The target, an arsenite methyltransferase from the Patescibacteria group: MFANPQSNVAQFNLREGMRVADFGAGSGGYVRAISERVGHTGKVYAIDVQNSLFLKLTEDVKKYPLQNVECILGDVEKKGGSKLADKSMDAIIVSNVLFQVEDKLGLIDEIKRVLKPKGRLLVIDWADSFGGMGPAPMYVVPKIKAEHLFIDRGFRVIENIGAGSHHYGIIFIYE

The starting antibody Fv, with heavy and light chains each numbered sequentially: VH: QVQLQQSGADLVRPGASVKLSCTASGFEIYYFVMHWVKQRPEQGLEWIGRIDLFLENTKYAPKFQDKATLTADTSSNTAYLQLSSLTSEDTAVYYCGRIRRRNSWGQGTTLTVSS VL: DIVMTQSQKLMSTSVGDRVSITCKASQIINESVAWYQQKPGQSPKPLIYLADIRATGVPDRFTGSGSGTDFTLTINNVQSDDLADYFCLQILDEFHTFGAGTKLELK

Co-folded model of the target and the binder:
Amino acid sequence: MFANPQSNVAQFNLREGMRVADFGAGSGGYVRAISERVGHTGKVYAIDVQNSLFLKLTEDVKKYPLQNVECILGDVEKKGGSKLADKSMDAIIVSNVLFQVEDKLGLIDEIKRVLKPKGRLLVIDWADSFGGMGPAPMYVVPKIKAEHLFIDRGFRVIENIGAGSHHYGIIFIYE
Amino acid sequence: QVQLQQSGADLVRPGASVKLSCTASGFEIYYFVMHWVKQRPEQGLEWIGRIDLFLENTKYAPKFQDKATLTADTSSNTAYLQLSSLTSEDTAVYYCGRIRRRNSWGQGTTLTVSS
Amino acid sequence: DIVMTQSQKLMSTSVGDRVSITCKASQIINESVAWYQQKPGQSPKPLIYLADIRATGVPDRFTGSGSGTDFTLTINNVQSDDLADYFCLQILDEFHTFGAGTKLELK
């Protein structure tokens, strides 16, 4: 309700035909928006480590259907854990994942492995706890910390997006 | 290979303080939350607290607020648990570790507080 | 403080059985529970995170379930190597609390 995946994806400037990964797809809030934006000549890879979410999303994709979506049960914190090939994605979206990640460097290394040269990354995460609707204060990763985490690992900030009043959104480019 | 090496067993008198260490190899403690847990003989596990150097926060269970102090040194990749004003209630095994999906707990440090 | 109650202190079972270990939170914690195994003389070992995510290297026969206040760790096809204490841990907020534990033994 408070997140607007359509609006956030529109600001990412995806194009028809792109291959896009959703790292930590969850209930699939972004999958449909990405699928529609890249069109039938593009592809969406929806990855989650939680089996119950993976199964529900796989069913939803079939039911609609979304023919350009592939669901993957994978661990994006581990090298190769996304099960995607090296340098195979035009873009990656990481939405509401960073606050949950234990191995943040592992996540970034997997993003770097999978992303094509000059590929784009959209990170969206909680700016605050929003009275318990979001993560506890100790899990919130402030925007400045998120920026430094990626910049220190070779990413450059291109743009900040309007991701709602309790979220930040940052577009990075790799290389 | 991930390892957490804890300091050796210690025998101390009531009223003293002690500082237990936990040295990590195979990962950088700056990027991980390090937790400490107490286990008294024939009893369950008690969460003491956590230290997060990346997010610059430290939290303690209410029971340990005035007992425990968590610190860390990134140059030696070592986390520390300091316990003050020791009593017989502090006799326990103390574990350090990461609590999520990765199996990385230290071997434990036995602390005995005896007159 | 959020109290985690494991009402079964001791459970006896046989090899090949299915066992369910329960844990109840004193307030709604959504999916914010973890499960640990501890064998005699060893450090605790993570089994389950966020109610149903298996830790690295944990066999498929260990499954977690539940949401809200009621949580279950299920061990299918129990093996002799599963003799241990099992603890739930709430991880919702700034404080974490363990359940008192459930000891699993073979008949």
């Amino acid at each position: 309700m408070f997140a607007n995946p359509q609006s956030n994806v529109a600001q990412f400037n995806l194009r028809e035909g792109m291959r896009v990964a959703d790292f930590g797809a969850g209930s699939g809030g972004y999958v449909r928006a990405i699928s529609e934006r890249v069109g039938h000549t593009g592809k969406v890879y929806a990855i989650d480590v939680q089996n119950s979410l993976f199964l529900k999303l796989t069913e939803d994709v079939k039911k609609y259907p979304l023919q350009n979506v592939e669901c993957i049960l994978g661990d994006v914190e581990k090298k190769g854990g996304s099960k995607l090939a090296d340098k195979s994605m035009d873009a990656i979206i990481v939405s509401n994942v960073l606050f949950q990640v234990e191995d943040k460097l592992g996540l970034i290394d997997e993003i770097k492995r999978v992303l094509k040269p000059k590929g784009r990354l959209l990170v969206i995460d909680w700016a605050d706890s929003f009275g318990g609707m979001g993560p506890a204060p100790m899990y919130v990763v402030p925007k400045i910390k998120a920026e430094h985490l990626f910049i220190d690992r070779g990413f450059r900030v291109i743009e900040n997006i309007g991701a709602g009043s309790h979220h930040y959104g940052i577009i990075f480019i790799y290389e | 290979q991930v390892q957490l090496q804890q300091s050796g067993a210690d025998l101390v008198r009531p009223g003293a303080s002690v500082k237990l260490s936990c040295t990590a190899s195979g990962f950088e403690i700056y990027y991980f939350v390090m937790h400490w847990v107490k286990q008294r003989p024939e009893q369950g596990l008690e969460w003491i607290g956590r230290i997060d150097l990346f997010l610059e926060n430290t939290k303690y269970a209410p029971k340990f607020q005035d007992k425990a102090t968590l610190t860390a040194d990134t140059s030696s990749n070592t986390a520390y648990l300091q316990l003050s004003s020791l009593t017989s209630e502090d006799t326990a095994v103390y574990y350090c570790g990461r609590i999520r999906r990765r199996n990385s707990w230290g071997q434990g440090t036995t602390l005995t507080v005896s007159s | 403080d959020i109290v985690m109650t494991q009402s079964q202190k001791l459970m006896s079972t046989s090899v090949g059985d299915r066992v369910s270990i329960t844990c109840k939170a004193s307030q709604i914690i959504n999916e914010s529970v973890a499960w640990y195994q501890q064998k005699p003389g060893q450090s605790p070992k993570p089994l389950i995170y966020l109610a149903d995510i298996r830790a690295t290297g944990v066999p498929d026969r260990f499954t977690g379930s539940g949401s809200g206040t009621d949580f279950t760790l299920t061990i299918n096809n129990v093996q002799s190597d599963d003799l241990a204490d099992y603890f739930c841990l709430q991880i919702l907020d700034e404080f974490h609390t363990f359940g008192a534990g459930t000891k699993l033994e073979l008949k």

The site has an acidic patch (D75, E77, E102, D103) facing heavy CDR3, and a stretch from M138 to L149 facing mainly heavy CDR2. Light CDR2 meets target V49, Q50 and S52. Every structure and binding outcome here is computed, not measured. Each step modifies the running best, and its replacements carry forward only if predicted binding improves.

## Step 1

The replacements are heavy E to D at position 28, heavy F to N at 32 and light D to S at 52. E28 has no lasting contact, F32 rests against target E102 and D103, and D52 hydrogen-bonds to target Q50 and S52. Predicted binding suffers badly. N32 keeps only D103 and the new serine disengages, so either shortening could be responsible.

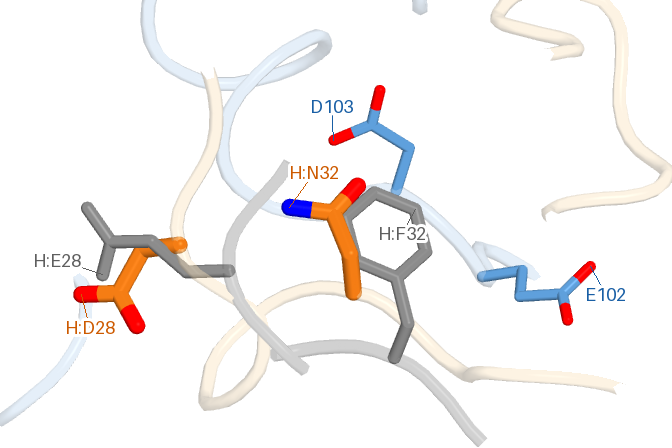
Heavy F32N and E28D with target E102 and D103, showing old side chains gray, new ones orange and target residues blue. Throughout, dashed lines are the polar contacts of just the one model drawn; the text counts only contacts that most of the models share.

## Step 2

Heavy F to I at position 54 joins light D to P at 52 and D to W at 93. F54 lies against target K104, K145 and L149, D52 bonds to Q50 and S52, and D93 grazes the M138 region. I read the prediction as a large loss. No reliable pose emerges, leaving the cause unresolved.

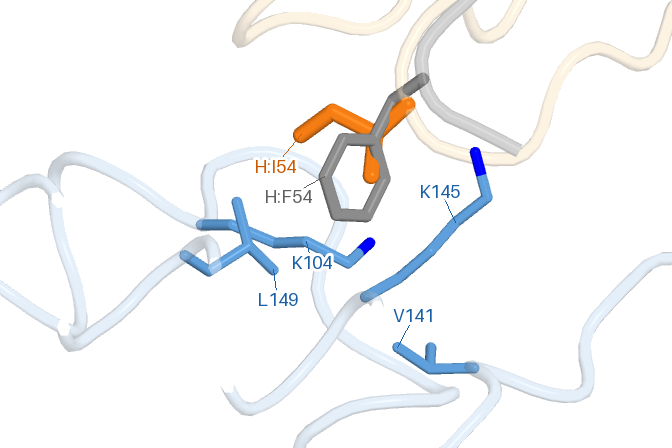
Heavy F54I with target K104, V141, K145 and L149.

## Step 3

This step makes heavy K to Q at position 59, heavy R to Y at 100 and light I to F at 53. K59 contacts target M138, R100 bonds to the Q100 backbone, and I53 meets V49 and Q50. The predicted result: a worse binder. The pose shifts, Y100 lacks the backbone bond and F53 loses Q50. The rings may fit poorly.

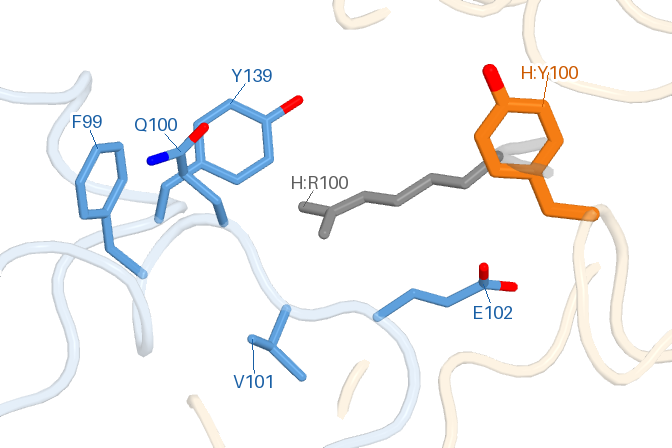
Heavy R100Y with target Q100, E102 and Y139.

## Step 4

Heavy N to R at position 57 and R to K at 101 accompany light L to F at 92. N57 skims target M138, L92 skims A136, and R101 forms salt bridges with D75 and E77. Afterward, the modelled complex is about equally stable. R57 bonds to the target backbone around M138, while K101 retains only E77; gain and loss may cancel.

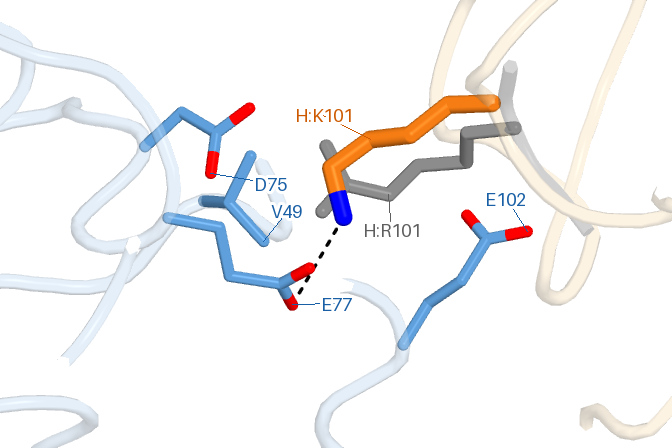
Heavy R101K with target D75, E77 and E102.

## Step 5

Heavy E to F at position 56 comes with light D to S at 52. E56 pairs with target K145, and D52 with Q50 and S52. This variant is predicted to bind far less strongly than the running best. Neither new residue holds a contact, suggesting that one or both carboxylates matter.

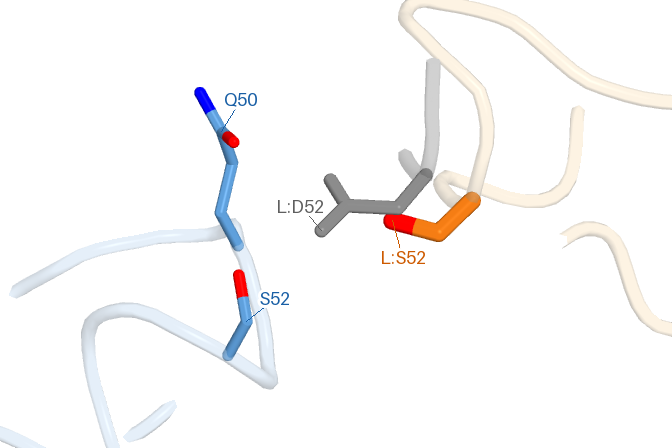
Light D52S with target Q50 and S52.

## Step 6

The light chain takes F to Q at position 95 and H to Y at 96. F95 is unengaged, and H96 brushes target M138 and Y139. Predicted binding is essentially unaffected. Y96 hydrogen-bonds to Y139, but heavy R100 loses a backbone bond and R102 trades target D103 for D75 and E77, perhaps an even exchange.

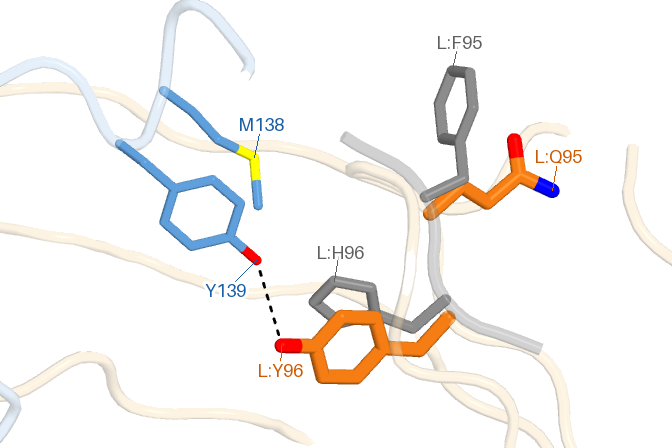
Light H96Y and F95Q with target M138 and Y139.

## Step 7

The heavy chain takes F to M at position 32 and R to S at 98. F32 covers target E102 and D103, while R98 only grazes E102. I see a predicted loss for binding. M32 makes no stable contact, so the flat ring may be needed, though removing positive charge near the acids could also hurt.

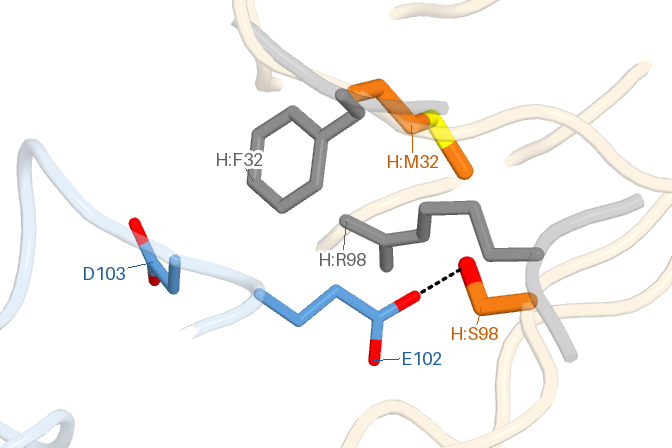
Heavy F32M and R98S with target E102 and D103.

## Step 8

Heavy R to T at position 101 and R to Y at 102 join light T to I at 56. The arginines pair with target D75, E77 and D103; T56 is unengaged. The prediction: a much worse binder. No dependable pose results, plausibly because the acidic patch loses its counter-charges.

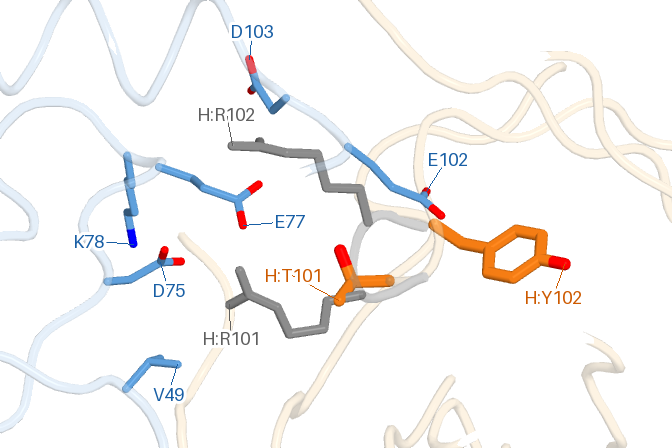
Heavy R101T and R102Y with target D75, E77 and D103.

## Step 9

The heavy replacements are Y to F at position 30, R to G at 98 and R to Y at 100. Y30 skims target K145, R98 skims E102, and R100 engages Q100 and E102. With these in place, the predicted complex is far less stable. The pose is too uncertain to interpret, but again heavy CDR3 has lost positive charge.

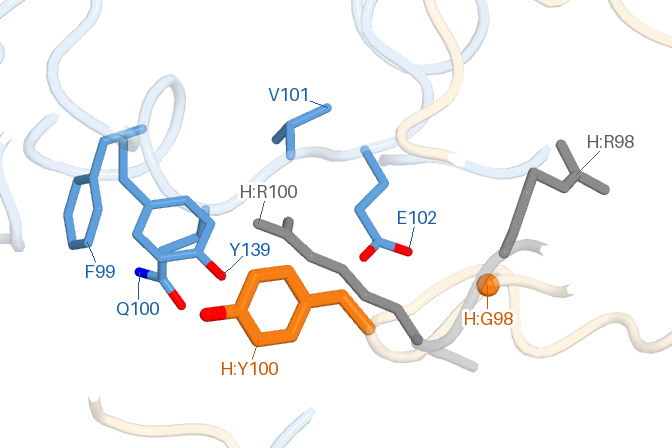
Heavy R100Y and R98G with target Q100 and E102.

## Step 10

Heavy N to I at position 57 and R to S at 102 accompany light E to D at 94. N57 brushes target M138, E94 leans on it, and R102 engages E77 and D103. The variant is expected to bind less strongly than the running best. I57 and D94 both contact M138. S102 hydrogen-bonds to E102, probably a poor substitute for a charge pair.

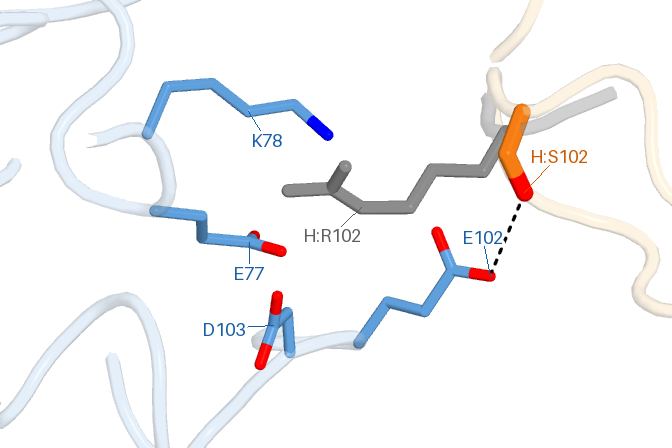
Heavy R102S with target E77, E102 and D103.

## Step 11

Heavy N to M at position 103 comes with light I to V at 53. N103 is unengaged, and I53 contacts target V49 and Q50. Predicted binding improves, and both replacements are kept. V53 preserves those contacts and M103 merely grazes E102. Nearby, light L50 reaches Q50, heavy R101 bonds to Q100, and R102 takes over D75. The benefit may lie in this resettling.

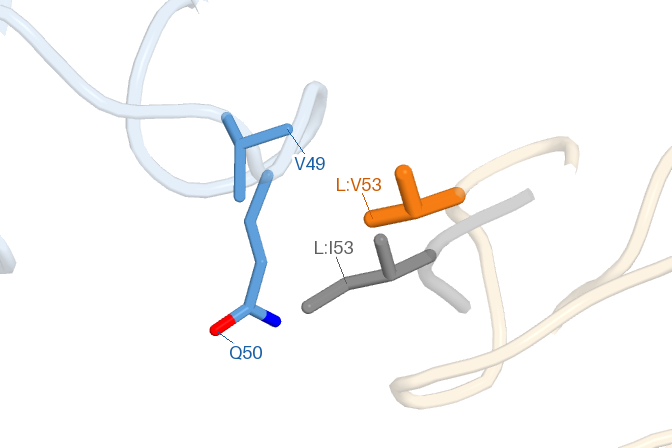
Light I53V with target V49 and Q50.

## Step 12

The heavy chain takes N to I at position 57 and I to M at 99. The old residues lightly touch target M138 and E102, respectively. I read this as a predicted loss. I57 settles against M138 and M99 remains peripheral, but heavy R100 loses Y139 and R101 its side-chain bond to Q100. The methionine may disturb their loop.

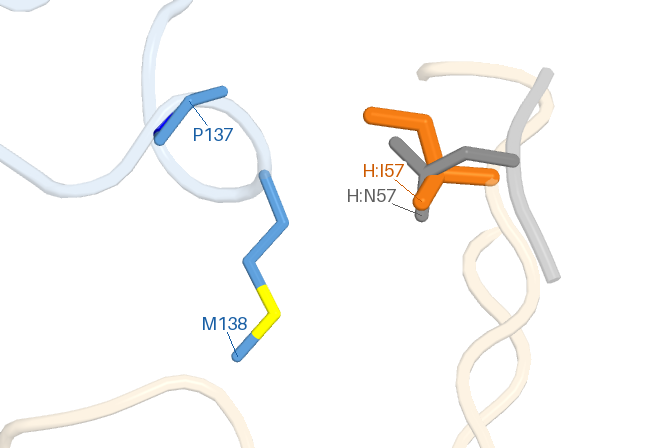
Heavy N57I with target P137 and M138.

## Step 13

Heavy I to M at position 99 joins light I to T at 91 and E to D at 94. I99 skims target E102, the I91 backbone bonds to Y139, and E94 contacts M138. The computed outcome: a worse binder. Those contacts persist and D94 adds a bond to the M138 backbone, so contacts do not explain it. M99 is shared with step 12.

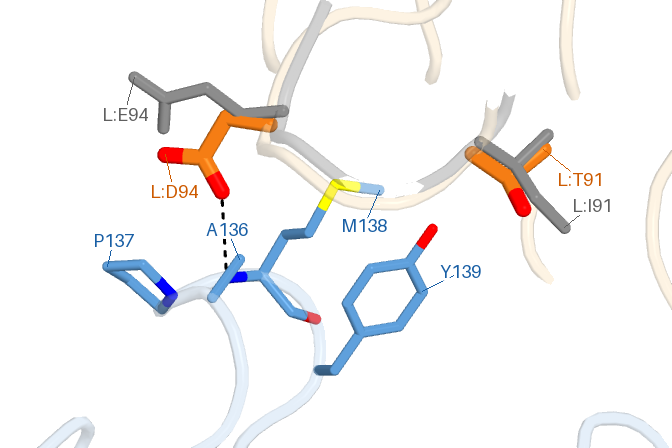
Light E94D and I91T with target M138 and Y139.

## Step 14

Heavy R to K at position 50 accompanies light Y to V at 49 and E to D at 94. R50 and E94 contact target M138, while the framework residue Y49 brushes V49 and D75. The resulting complex is modelled as less stable. K50 bonds to Y139 and D94 to the M138 backbone, but the new valine disengages and heavy R102 loses D75. The tyrosine may support the arginine loop.

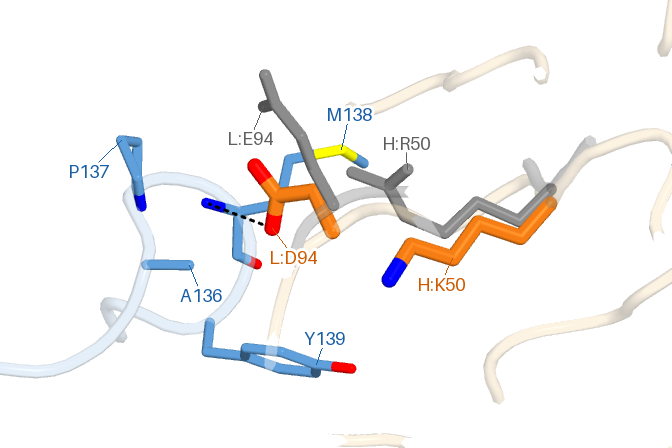
Light E94D and heavy R50K with target M138 and Y139.

## Step 15

Heavy V to S at position 33 joins light E to N at 31 and I to T at 91. V33 grazes target E102, E31 grazes Q50, and the I91 backbone bonds to Y139. The variant is predicted to bind more strongly and becomes the running best. S33 and T91 behave like their predecessors, while N31 and the light L50 backbone now hydrogen-bond to Q50. That is a plausible cause, though no replacement is isolated.

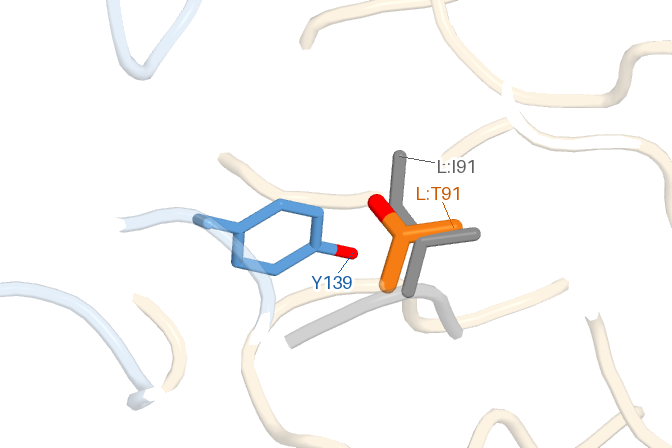
Light I91T with target Y139.

## Step 16

Heavy N to I at position 57 and I to M at 99 come with light D to S at 52. N57 now rests against target M138, I99 skims E102, and D52 bonds to S52. Predicted binding suffers. I57 keeps M138 and heavy R100 gains contacts, but the new serine disengages and light L50 loses its bond to Q50. A looser light CDR2, M99 or both could be responsible.

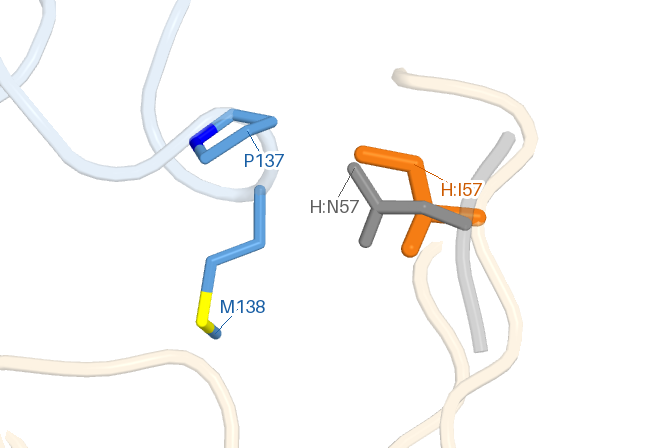
Heavy N57I with target P137 and M138.

## Step 17

Heavy N to I at position 57 joins light L to Y at 92 and E to D at 94. N57 and E94 contact target M138, and L92 brushes A136 and Y139. As I see it, predicted binding hardly changes. I57 keeps M138, D94 bonds to its backbone, and Y92 stays marginal. This suggests that I57 and D94 are tolerated and their companions drove the earlier losses.

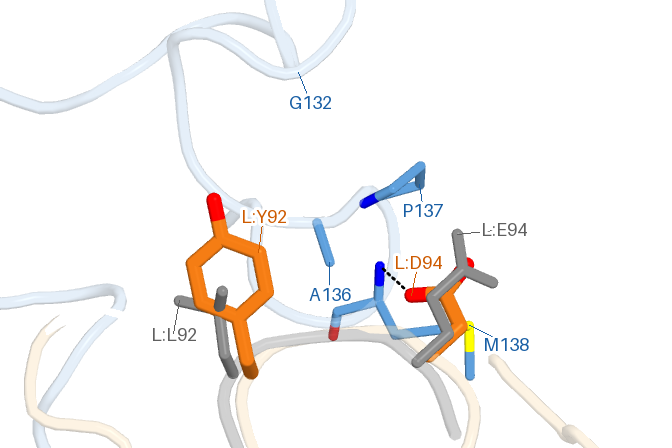
Light E94D and L92Y with target G132, A136 and M138.

## The resulting design

The overall best comes from step 15 and is predicted to bind far better than the start, with a confidently modelled interface. It carries heavy S33 and M103 and light N31, V53 and T91.

Its sequence: VH: QVQLQQSGADLVRPGASVKLSCTASGFEIYYFSMHWVKQRPEQGLEWIGRIDLFLENTKYAPKFQDKATLTADTSSNTAYLQLSSLTSEDTAVYYCGRIRRRMSWGQGTTLTVSS VL: DIVMTQSQKLMSTSVGDRVSITCKASQIINNSVAWYQQKPGQSPKPLIYLADVRATGVPDRFTGSGSGTDFTLTINNVQSDDLADYFCLQTLDEFHTFGAGTKLELK

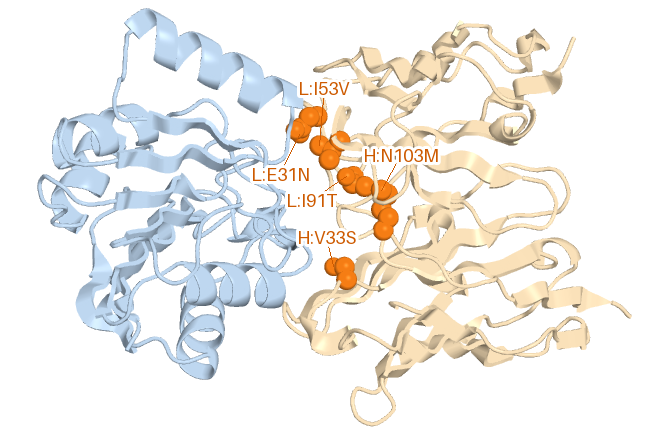
The final complex, with target pale blue, binder pale orange and side chains that differ from the start as orange spheres.

## What the target wants

Because replacements always came in groups, these preferences are inferred. The predictions favor positive charge at heavy 100 to 102, facing target D75, E77, E102 and the Q100 backbone. Arginine is the safest choice, although lysine appears tolerable at 101. They also favor keeping heavy F32 over E102 and D103, the aromatic Y31 and F54 against L149, and the acidic E56 opposite K145.

On the light chain, they favor hydrogen-bonding side chains at 31 and 52, asparagine toward target Q50 and aspartate toward S52, with a compact hydrophobic residue at 53 against V49. Target M138 and Y139 accept varied partners, but extra hydrogen bonds there bring no evident predicted gain.

The predictions argue against removing positive charge from heavy CDR3, placing methionine at heavy 99, or replacing heavy F32 or light D52. Every variant that does so is predicted to bind less well.